# Antibody Fv design against a halobacterial nucleoside deaminase

The site on this nucleoside deaminase from Halobacteria posed a problem of mixed charge. Its helices, strands and loops were rich in carboxylates, but arginines lay among them and hydrophobic footholds were scarce. No experiment informed this account: structures and binding effects alike were computational predictions.

Target sequence: MAAPNFDEFDHDAHMRETFELAREATARGDKPFGTVLVRDDTVIMSDSNRESTEDDIRRHPELHLAYRACREYDADERAAMVMYTSTEPCPMCAGGMATAGFGRVAYSVGSDEIAAFTGSEPTVRCAEILDGVSDVVGPLLNEEGRQVHQEYGW

Starting Fv: VH: EVQLLESGGGVVQPGGSLRLSCAASGFTFSVRPMNWVRQAPGRGLEWVSAIYAGGKKIYYADSVKGRFTISRDNSKNTLYLQMNSLRAEDTAVYYCAKEHLIYDSDIPNSNSFYWGQGTLVTVSS VL: DIVMTQSPLSLPVTPGEPASISCRSSQSLRYSKRHSALDWYLQKPGQSPQLLIYLASNRASGVPDRFSGSGSGTDFTLKISRVEAEDVGVYYCMQGLETPRTFGQGTRLEIK

Predicted structure:
């Protein structure tokens, strides 16, 4: 199984697309979270938070794309993918992502920063859950990602 | 609404140069791969070049490699094609194309094209 | 490069009758378990191409349901259940799996 060279991907462009998705979510009345799934430097799936508008606490984009990727791709194909997400996955999403087996997960805003924005307690970091499964990288474009949350105004 | 407006076409002698522009609006240009596709009069479609959102990954058809240069200015929402050493066989309508991103909970995103109006390049002695 | 082959290249049709266009690729266009990276475009006279079908079988927004796409792997078909006058033009298949993107030769649909 040949590992693709993830370092050659256009990380900034893919992360910026997650910020656009996050803003689309807030315009719709959902929380500011966006996620893309990338293979061979091409976005193959995308989603944004739909918890409020679909009345479903599970409609986090990371978990939904993990579900869709398992339906659509085999395990070795998923291992060749990078998930870019505007915000570090919560433990629910990280558990689904561990099952999906993506090669890398890149986030912009860490869960510690989200806890500060929301006034909540920090949760277990996704890197602990994904240890041995996915290469976790972050923060990426942190200042731009934080601006999305500042605009939302938790 | 998405709009792609090509310009810069015209008549040029063999060996000459032209620079095509494509003004984009109605979507976030800076996160989309962009393409040029051409169509010779009475002929089919031929992909020419692509440039990824960050401007670092660039691809050319063998027929234009070394003569054409694709570029983009994300601050101006504009795609360019610099065409040098033009030949008669480069005569075509040149289309700007954006890759179409469709959100759907049941299917992957497509790499389909949304097309501009085209601009005619005629290479004639 | 993936070679795309269309047939027929010329398709005269009586209005109200069905039409079928075939597209074959030189290698599999498998994009995922359930989808192939095959698009169909219509170029009406004097216009730029417009997307009809993406990922082999999905109609683009605003495309009438008389258009349908099918196939997977290397063999694909576009069907029009009842041809109307506004369907006149050249139909192209395109593979979207890899660079360079490549097109079939085109099928000219005309009313006889």
């Amino acid at each position: 199984m040949a590992a693709p060279n993830f370092d050659e991907f256009d990380h900034d462009a893919h992360m910026r697309e997650t910020f656009e998705l996050a803003r689309e979510a807030t315009a719709r009345g959902d929380k500011p979270f966006g996620t893309v799934l990338v293979r061979d430097d091409t976005v193959i799936m995308s989603d944004s938070n739909r918890e409020s508008t679909e009345d479903d606490i599970r409609r986090h984009p990371e978990l939904h794309l993990a579900y869709r990727a398992c339906r659509e791709y085999d395990a070795d194909e998923r291992a060749a993918m990078v998930m870019y997400t505007s915000t570090e996955p919560c433990p629910m999403c990280a558990g689904g992502m561990a099952t999906a087996g993506f090669g890398r997960v890149a986030y912009s805003v860490g869960s510690d920063e989200i806890a500060a924005f929301t006034g909540s307690e920090p949760t277990v970091r996704c890197a602990e859950i994904l240890d041995g499964v996915s290469d976790v990288v972050g923060p990426l474009l942190n200042e731009e990602g934080r601006q999305v949350h500042q605009e939302y105004g938790w | 609404e998405v709009q792609l407006l090509e310009s810069g076409g015209g008549v040029v002698q063999p060996g000459g140069s032209l620079r095509l522009s494509c003004a984009a609006s109605g979507f976030t240009f800076s996160v989309r791969p962009m393409n040029w596709v051409r169509q010779a009069p009475g002929r089919g479609l031929e992909w020419v070049s692509a440039i990824y959102a960050g401007g670092k990954k660039i691809y050319y058809a063998d027929s234009v490699k070394g003569r054409f240069t694709i570029s983009r200015d994300n601050s101006k929402n504009t795609l360019y094609l610099q065409m040098n050493s033009l030949r008669a066989e480069d005569t075509a309508v040149y289309y700007c194309a954006k890759e179409h991103l469709i959100y759907d909970s049941d299917i992957p995103n497509s790499n389909s094209f949304y097309w501009g109006q085209g601009t005619l390049v005629t290479v004639s002695s | 490069d993936i070679v795309m082959t269309q047939s027929p290249l010329s398709l005269p049709v009586t209005p109200g009758e069905p039409a079928s266009i075939s597209c074959r690729s030189s290698q599999s266009l498998r994009y995922s378990k359930r989808h192939s990276a095959l698009d169909w475009y219509l170029q009406k006279p004097g216009q730029s191409p417009q997307l009809l079908i993406y990922l082999a079988s999905n109609r683009a927004s605003g495309v009438p349901d008389r258009f349908s796409g099918s196939g997977s792997g290397t063999d694909f078909t576009l069907k029009i259940s009842r041809v109307e006058a506004e369907d006149v033009g050249v139909y192209y298949c395109m593979q979207g799996l890899e660079t360079p993107r490549t097109f079939g030769q085109g099928t000219r649909l005309e009313i006889k």

Residues were numbered sequentially along each chain, without an antibody numbering scheme. Each mutant was built on the running best and compared with it.

## 1. Heavy-chain p.Ser105Glu

With p.Ser105Glu, the predicted grip on the target neither tightened nor loosened, and the starting design remained the running best. This CDR-H3 position kept its backbone hydrogen bond to target Arg68, while the glutamate added a salt bridge to target Arg59 and a hydrogen bond to His64. Heavy-chain Tyr103, however, lost its hydrogen bond to target Asp47. That loss, or the cost of desolvating a carboxylate, may have offset the gains.

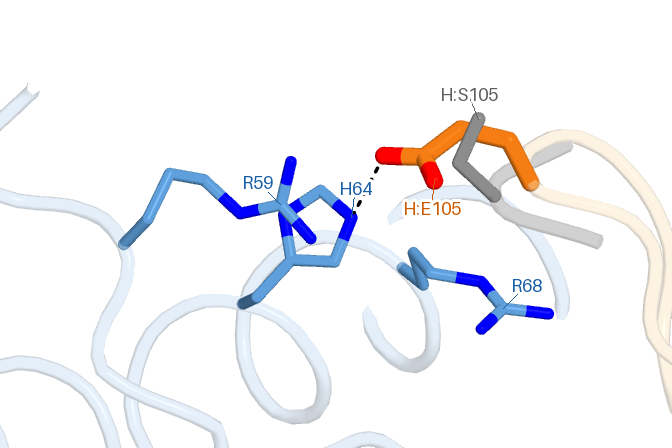
Heavy-chain p.Ser105Glu with target Arg59, His64 and Arg68, showing the old side chain in gray, the new one in orange and target residues in blue. Throughout, dashed lines are the polar contacts of just the one model drawn; the text goes by what most predictions agree on, which may be fewer bonds.

## 2. Heavy-chain p.Val31Trp and p.Glu99Gln

Together, p.Val31Trp and p.Glu99Gln were predicted to be strongly unfavorable for binding. Val31 in CDR-H1 had rested against Arg16 and Glu17 of a target helix, whereas Glu99 in CDR-H3 had made no consistent contact. The mutant could not be placed reliably on the target. An indole may have been too bulky for the valine's niche, but the two effects could not be separated.

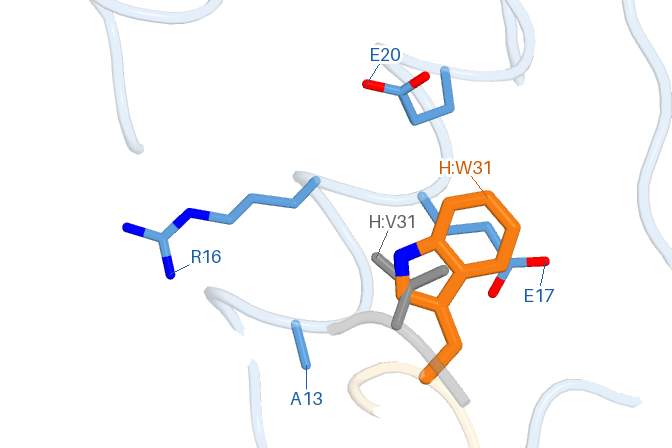
Heavy-chain p.Val31Trp with target Ala13, Arg16, Glu17 and Glu20.

## 3. Heavy-chain p.Val31Asn

On its own, p.Val31Asn was expected to weaken the complex. The asparagine hydrogen-bonded to target Glu17 and Glu20 but gave up valine's packing against Arg16 and Glu17. Exposed hydrogen bonds compete with water, so a compact nonpolar group against the stems of these charged side chains was probably worth more.

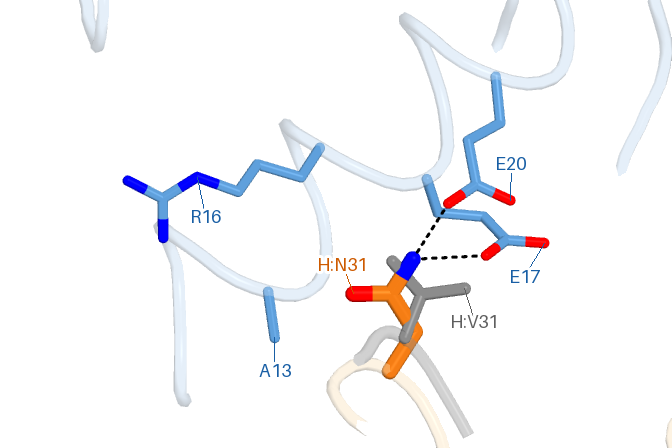
Heavy-chain p.Val31Asn with target Ala13, Arg16, Glu17 and Glu20.

## 4. Heavy-chain p.Lys57Arg and p.Glu99Gln

The computed verdict on p.Lys57Arg with p.Glu99Gln was a probable loss in affinity. In CDR-H2, Arg57 reproduced the lysine's packing and salt bridge with target Asp41, while Gln99 only grazed target Thr42 and Val43. These contacts did not explain the decline.

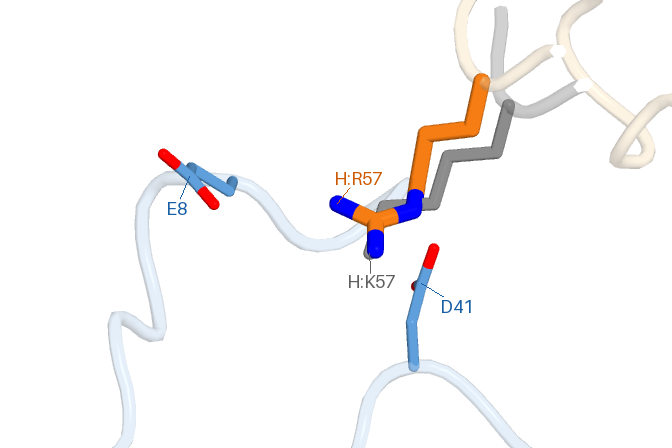
Heavy-chain p.Lys57Arg with target Glu8 and Asp41.

## 5. Light-chain p.Ser32Gln

Given p.Ser32Gln, the Fv was predicted to bind much worse. Ser32 in CDR-L1 had hydrogen-bonded to target Glu72 while nestling against Glu72 and Tyr73. The mutant yielded no dependable binding geometry. Glutamine can also donate hydrogen bonds, so its greater length was the likelier problem.

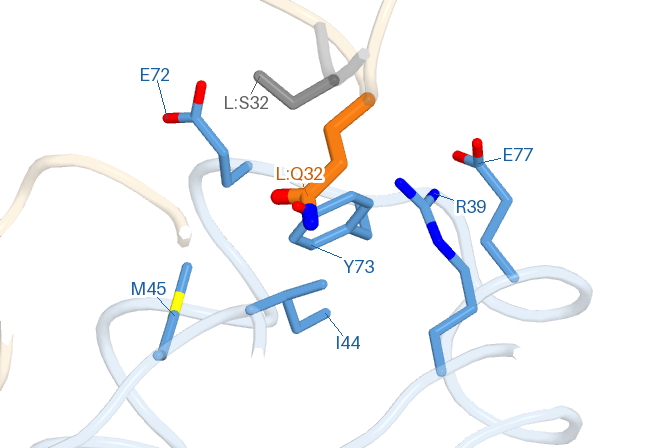
Light-chain p.Ser32Gln, overlaid on the earlier design's pose, with target Arg39, Ile44, Met45, Glu72, Tyr73 and Glu77.

## 6. Light-chain p.Arg34Thr

In the p.Arg34Thr mutant, modelled recognition of the target about equalled that of the running best, which was retained. Arg34 in CDR-L1 had formed a salt bridge with target Glu72 but also lay near the positive charge of target Arg71. Threonine hydrogen-bonded to Glu72 instead. Giving up an attraction and a repulsion together plausibly left the balance unchanged.

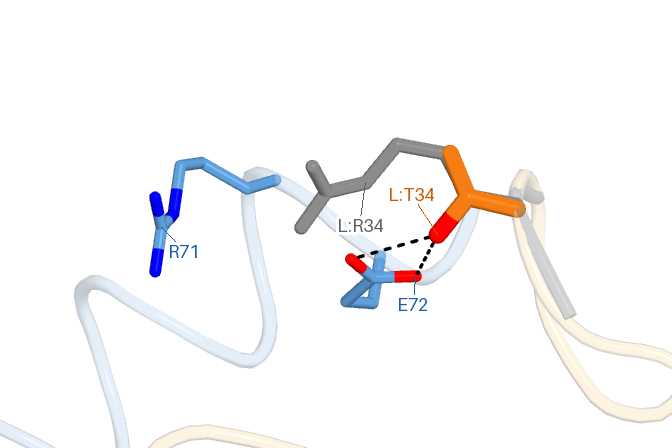
Light-chain p.Arg34Thr with target Arg71 and Glu72.

## 7. Heavy-chain p.Ile107Thr and p.Asn109Thr

The predicted grip loosened with p.Ile107Thr and p.Asn109Thr, both in CDR-H3. Position 107 kept its backbone hydrogen bond to target Arg68. Thr109 preserved the backbone pairing and packing with target Ile44, but lost asparagine's packing on Met45 and hydrogen bond to Ser46. Heavy-chain Tyr103 also switched its hydrogen bond from target Asp47 to Glu17. Poorer coverage of the target strand was a plausible cause, though neither substitution was tested alone.

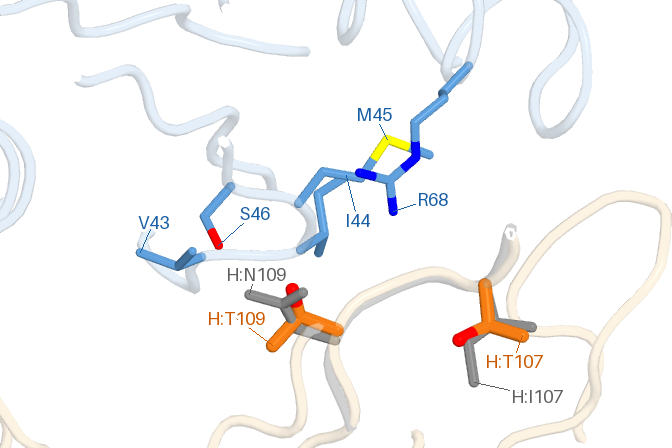
Heavy-chain p.Asn109Thr and p.Ile107Thr with target Val43, Ile44, Met45, Ser46 and Arg68.

## 8. Heavy-chain p.Asn109Phe and light-chain p.Ser32Met

Heavy-chain p.Asn109Phe with light-chain p.Ser32Met was computed to be highly unfavorable for binding. The original residues had hydrogen-bonded to target Ser46 and Glu72, respectively, and neither replacement side chain could do likewise. No trustworthy model of the complex emerged. Crowding at light-chain position 32 would fit the glutamine result, but the phenylalanine might also have contributed.

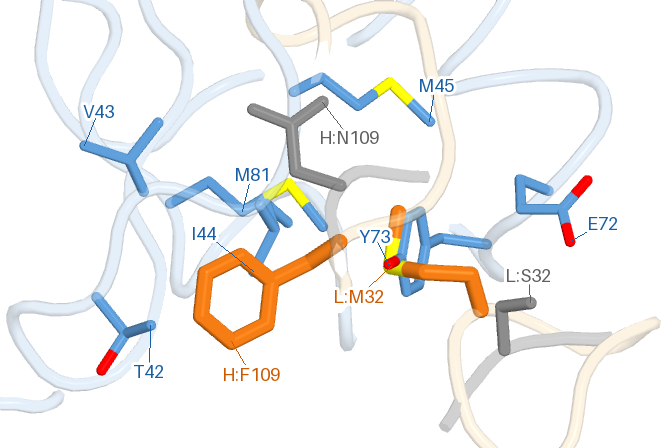
Heavy-chain p.Asn109Phe and light-chain p.Ser32Met, overlaid on the earlier design's pose, with target Thr42, Val43, Ile44, Met45, Glu72, Tyr73 and Met81.

## 9. Heavy-chain p.Arg32Lys and p.Asn111Tyr

The pairing of p.Arg32Lys and p.Asn111Tyr was expected to weaken the complex. Arg32 in CDR-H1 had formed a salt bridge with target Glu17, and Asn111 in CDR-H3 had merely brushed target Thr42. The mutant's placement was too uncertain to assign contacts. Lysine kept the charge, so its shorter reach or the tyrosine's bulk may have been responsible.

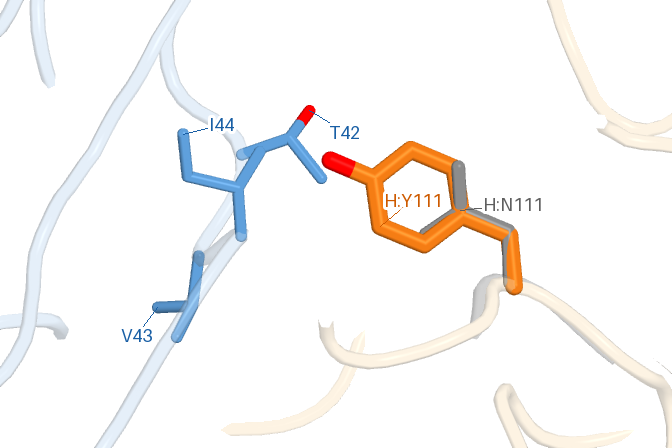
Heavy-chain p.Asn111Tyr with target Thr42, Val43 and Ile44.

## 10. Heavy-chain p.Arg32Glu and p.Lys57Arg

For p.Arg32Glu with p.Lys57Arg, the prediction was a probable steep loss in affinity. The original residues had formed salt bridges with target Glu17 and Asp41, respectively, and the mutant found no convincing orientation. Reversing the charge opposite Glu17 would turn attraction into repulsion, which offered the simplest explanation, although Arg57 could not be excluded.

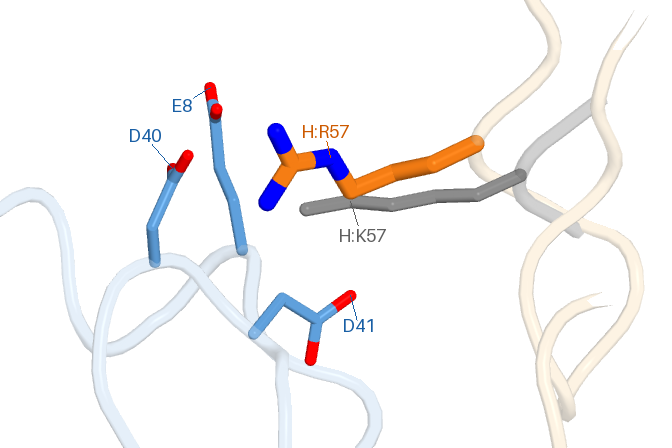
Heavy-chain p.Lys57Arg with target Glu8, Asp40 and Asp41.

## 11. Light-chain p.Tyr31His

Given p.Tyr31His, the Fv was predicted to bind better, and this mutant became the running best. Tyr31 in CDR-L1 had offered only a backbone hydrogen bond to target Arg39. Histidine kept it, added side-chain hydrogen bonds to target Arg39 and Tyr73, and packed against Ile44 and Tyr73. The smaller ring, able to donate and accept hydrogen bonds, apparently suited this partly polar niche. The gain came even though heavy-chain Tyr103 lost its bond to target Asp47.

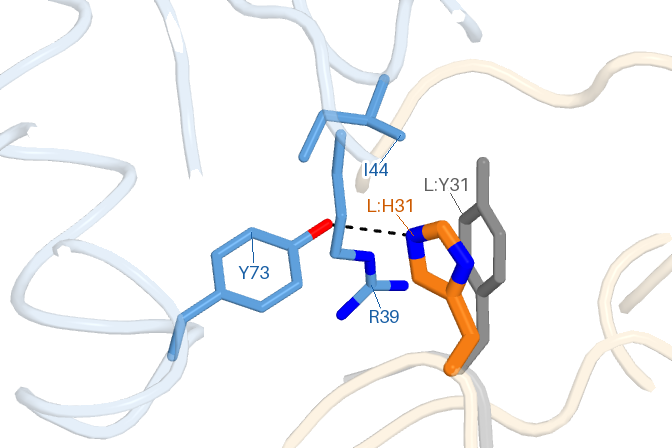
Light-chain p.Tyr31His with target Arg39, Ile44 and Tyr73.

## 12. Heavy-chain p.Tyr52Lys and p.Leu101Tyr

With p.Tyr52Lys and p.Leu101Tyr, modelled recognition improved over the running best, and both were carried forward alongside light-chain His31. In CDR-H2, Lys52 traded tyrosine's packing on target Asp41 for a hydrogen bond to Thr42. In CDR-H3, Leu101 had scarcely reached target Glu17 and Val43, whereas Tyr101 packed against Ser46 and hydrogen-bonded to it.

Heavy-chain Tyr103 left target Ser46, regained its bond to Asp47, and engaged Arg50 through packing and hydrogen bonding. The two tyrosines seemed to cover the strand more fully, but the gain could be credited only to the pair of substitutions.

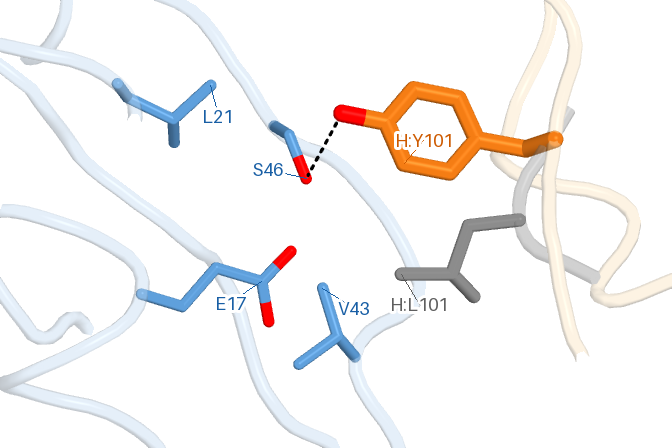
Heavy-chain p.Leu101Tyr with target Glu17, Leu21, Val43 and Ser46.

## 13. Heavy-chain p.Lys57Arg and p.Asn109Asp

The predicted grip loosened sharply with p.Lys57Arg and p.Asn109Asp. Arg57 kept the salt bridge to target Asp41 and a hydrogen bond to the Glu8 backbone, but no longer packed on Asp41. Asp109 retained asparagine's contacts and added a bond to the target Ser46 backbone. Elsewhere, heavy-chain Tyr103 let go of target Arg50, and light-chain Lys33 came near the like-charged target Arg78. Burying a carboxylate against an acidic protein may have been costly, although Asp109 was never tested alone.

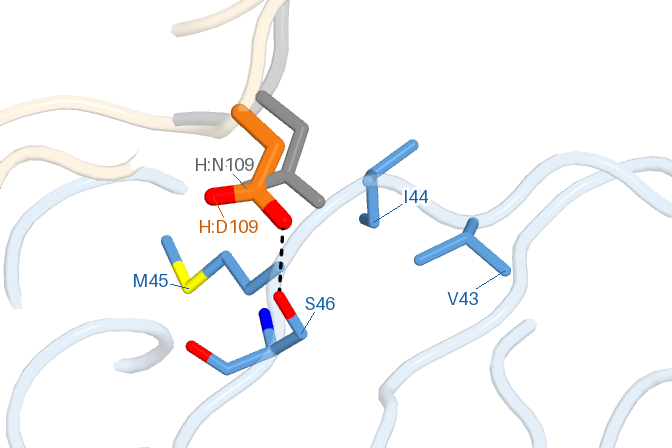
Heavy-chain p.Asn109Asp with target Val43, Ile44, Met45 and Ser46.

## 14. Heavy-chain p.Asp106Ala and light-chain p.Lys33Arg

Heavy-chain p.Asp106Ala with light-chain p.Lys33Arg was predicted to be unfavorable for binding. Alanine removed a CDR-H3 salt bridge to target Arg71 and only skimmed Arg68 and Glu72. In CDR-L1, Arg33 kept lysine's Glu72 contacts and Asp74 salt bridge, and added hydrogen bonds to the target backbone at Cys70, Arg71 and Tyr73. However, it lost packing on Tyr73 and Asp74 and approached the positive Arg78. Heavy-chain Tyr103 also lost a hydrogen bond to target Arg59. The new bonds apparently did not repay these combined costs.

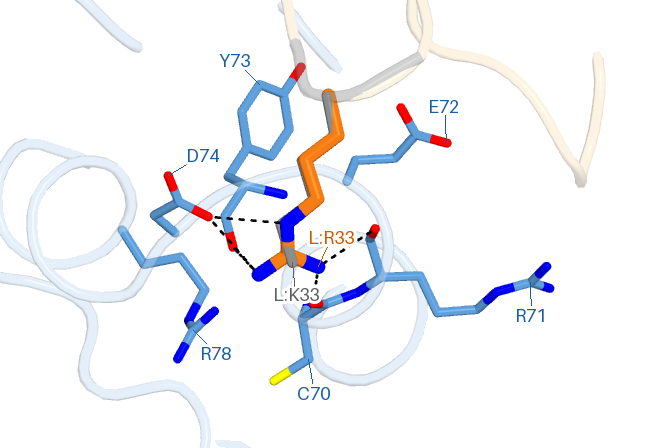
Light-chain p.Lys33Arg with target Cys70, Arg71, Glu72, Tyr73, Asp74 and Arg78.

## 15. Heavy-chain p.Pro108Ala

The p.Pro108Ala substitution was expected to weaken the complex greatly. Pro108 had packed against target Met45 and Glu72, whereas alanine made only glancing contacts. Heavy-chain Tyr101 gained packing on target Glu17, heavy-chain Tyr103 shifted from Arg50 to Ser46, and light-chain His31 stopped packing on Tyr73. Such widespread changes suggested that the proline both filled space and held CDR-H3 in shape.

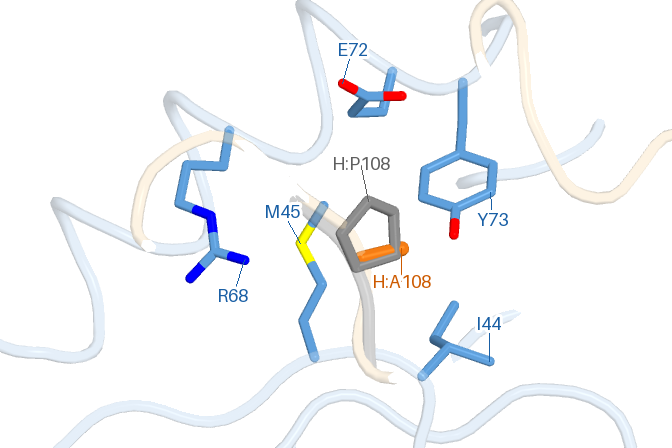
Heavy-chain p.Pro108Ala with target Ile44, Met45, Arg68, Glu72 and Tyr73.

## The final design and what the predictions favored

Mutant 12 was the best overall, carrying light-chain p.Tyr31His and heavy-chain p.Tyr52Lys and p.Leu101Tyr. It was predicted to bind far better than the starting design, with a confidently modelled interface.

Final Fv: VH: EVQLLESGGGVVQPGGSLRLSCAASGFTFSVRPMNWVRQAPGRGLEWVSAIKAGGKKIYYADSVKGRFTISRDNSKNTLYLQMNSLRAEDTAVYYCAKEHYIYDSDIPNSNSFYWGQGTLVTVSS VL: DIVMTQSPLSLPVTPGEPASISCRSSQSLRHSKRHSALDWYLQKPGQSPQLLIYLASNRASGVPDRFSGSGSGTDFTLKISRVEAEDVGVYYCMQGLETPRTFGQGTRLEIK

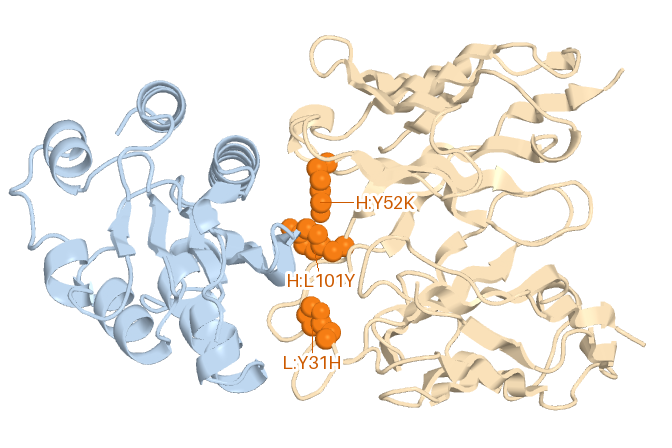
The final complex, with the target in pale blue, the Fv in pale orange and side chains differing from the start as orange spheres.

The predictions favored a CDR-H3 fitted closely to the target's Ile44–Asp47 strand and the helix bearing Arg68. This meant a rigid proline at heavy-chain 108, a neutral amide at 109, and tyrosines at 101 and 103 combining packing with hydrogen bonds. Around target Glu72 and Tyr73, they favored histidine at light-chain 31 and a small hydroxyl side chain at 32.

The preferred design also matched charges locally. Heavy-chain Arg32, Lys57 and Asp106 faced target Glu17, Asp41 and Arg71, respectively, and light-chain Lys33 faced Asp74. Compact, nonpolar heavy-chain Val31 rested on the helix at Arg16, and heavy-chain Lys52 bonded to target Thr42. Heavy-chain 105 and light-chain 34 each tolerated the replacement tried.

The predictions argued against lengthening light-chain Ser32, removing heavy-chain Pro108, or trading the packing of heavy-chain Val31 for hydrogen bonds. On evidence from paired substitutions only, they also disfavored acids at heavy-chain 32 or 109 and arginine in place of heavy-chain Lys57 or light-chain Lys33.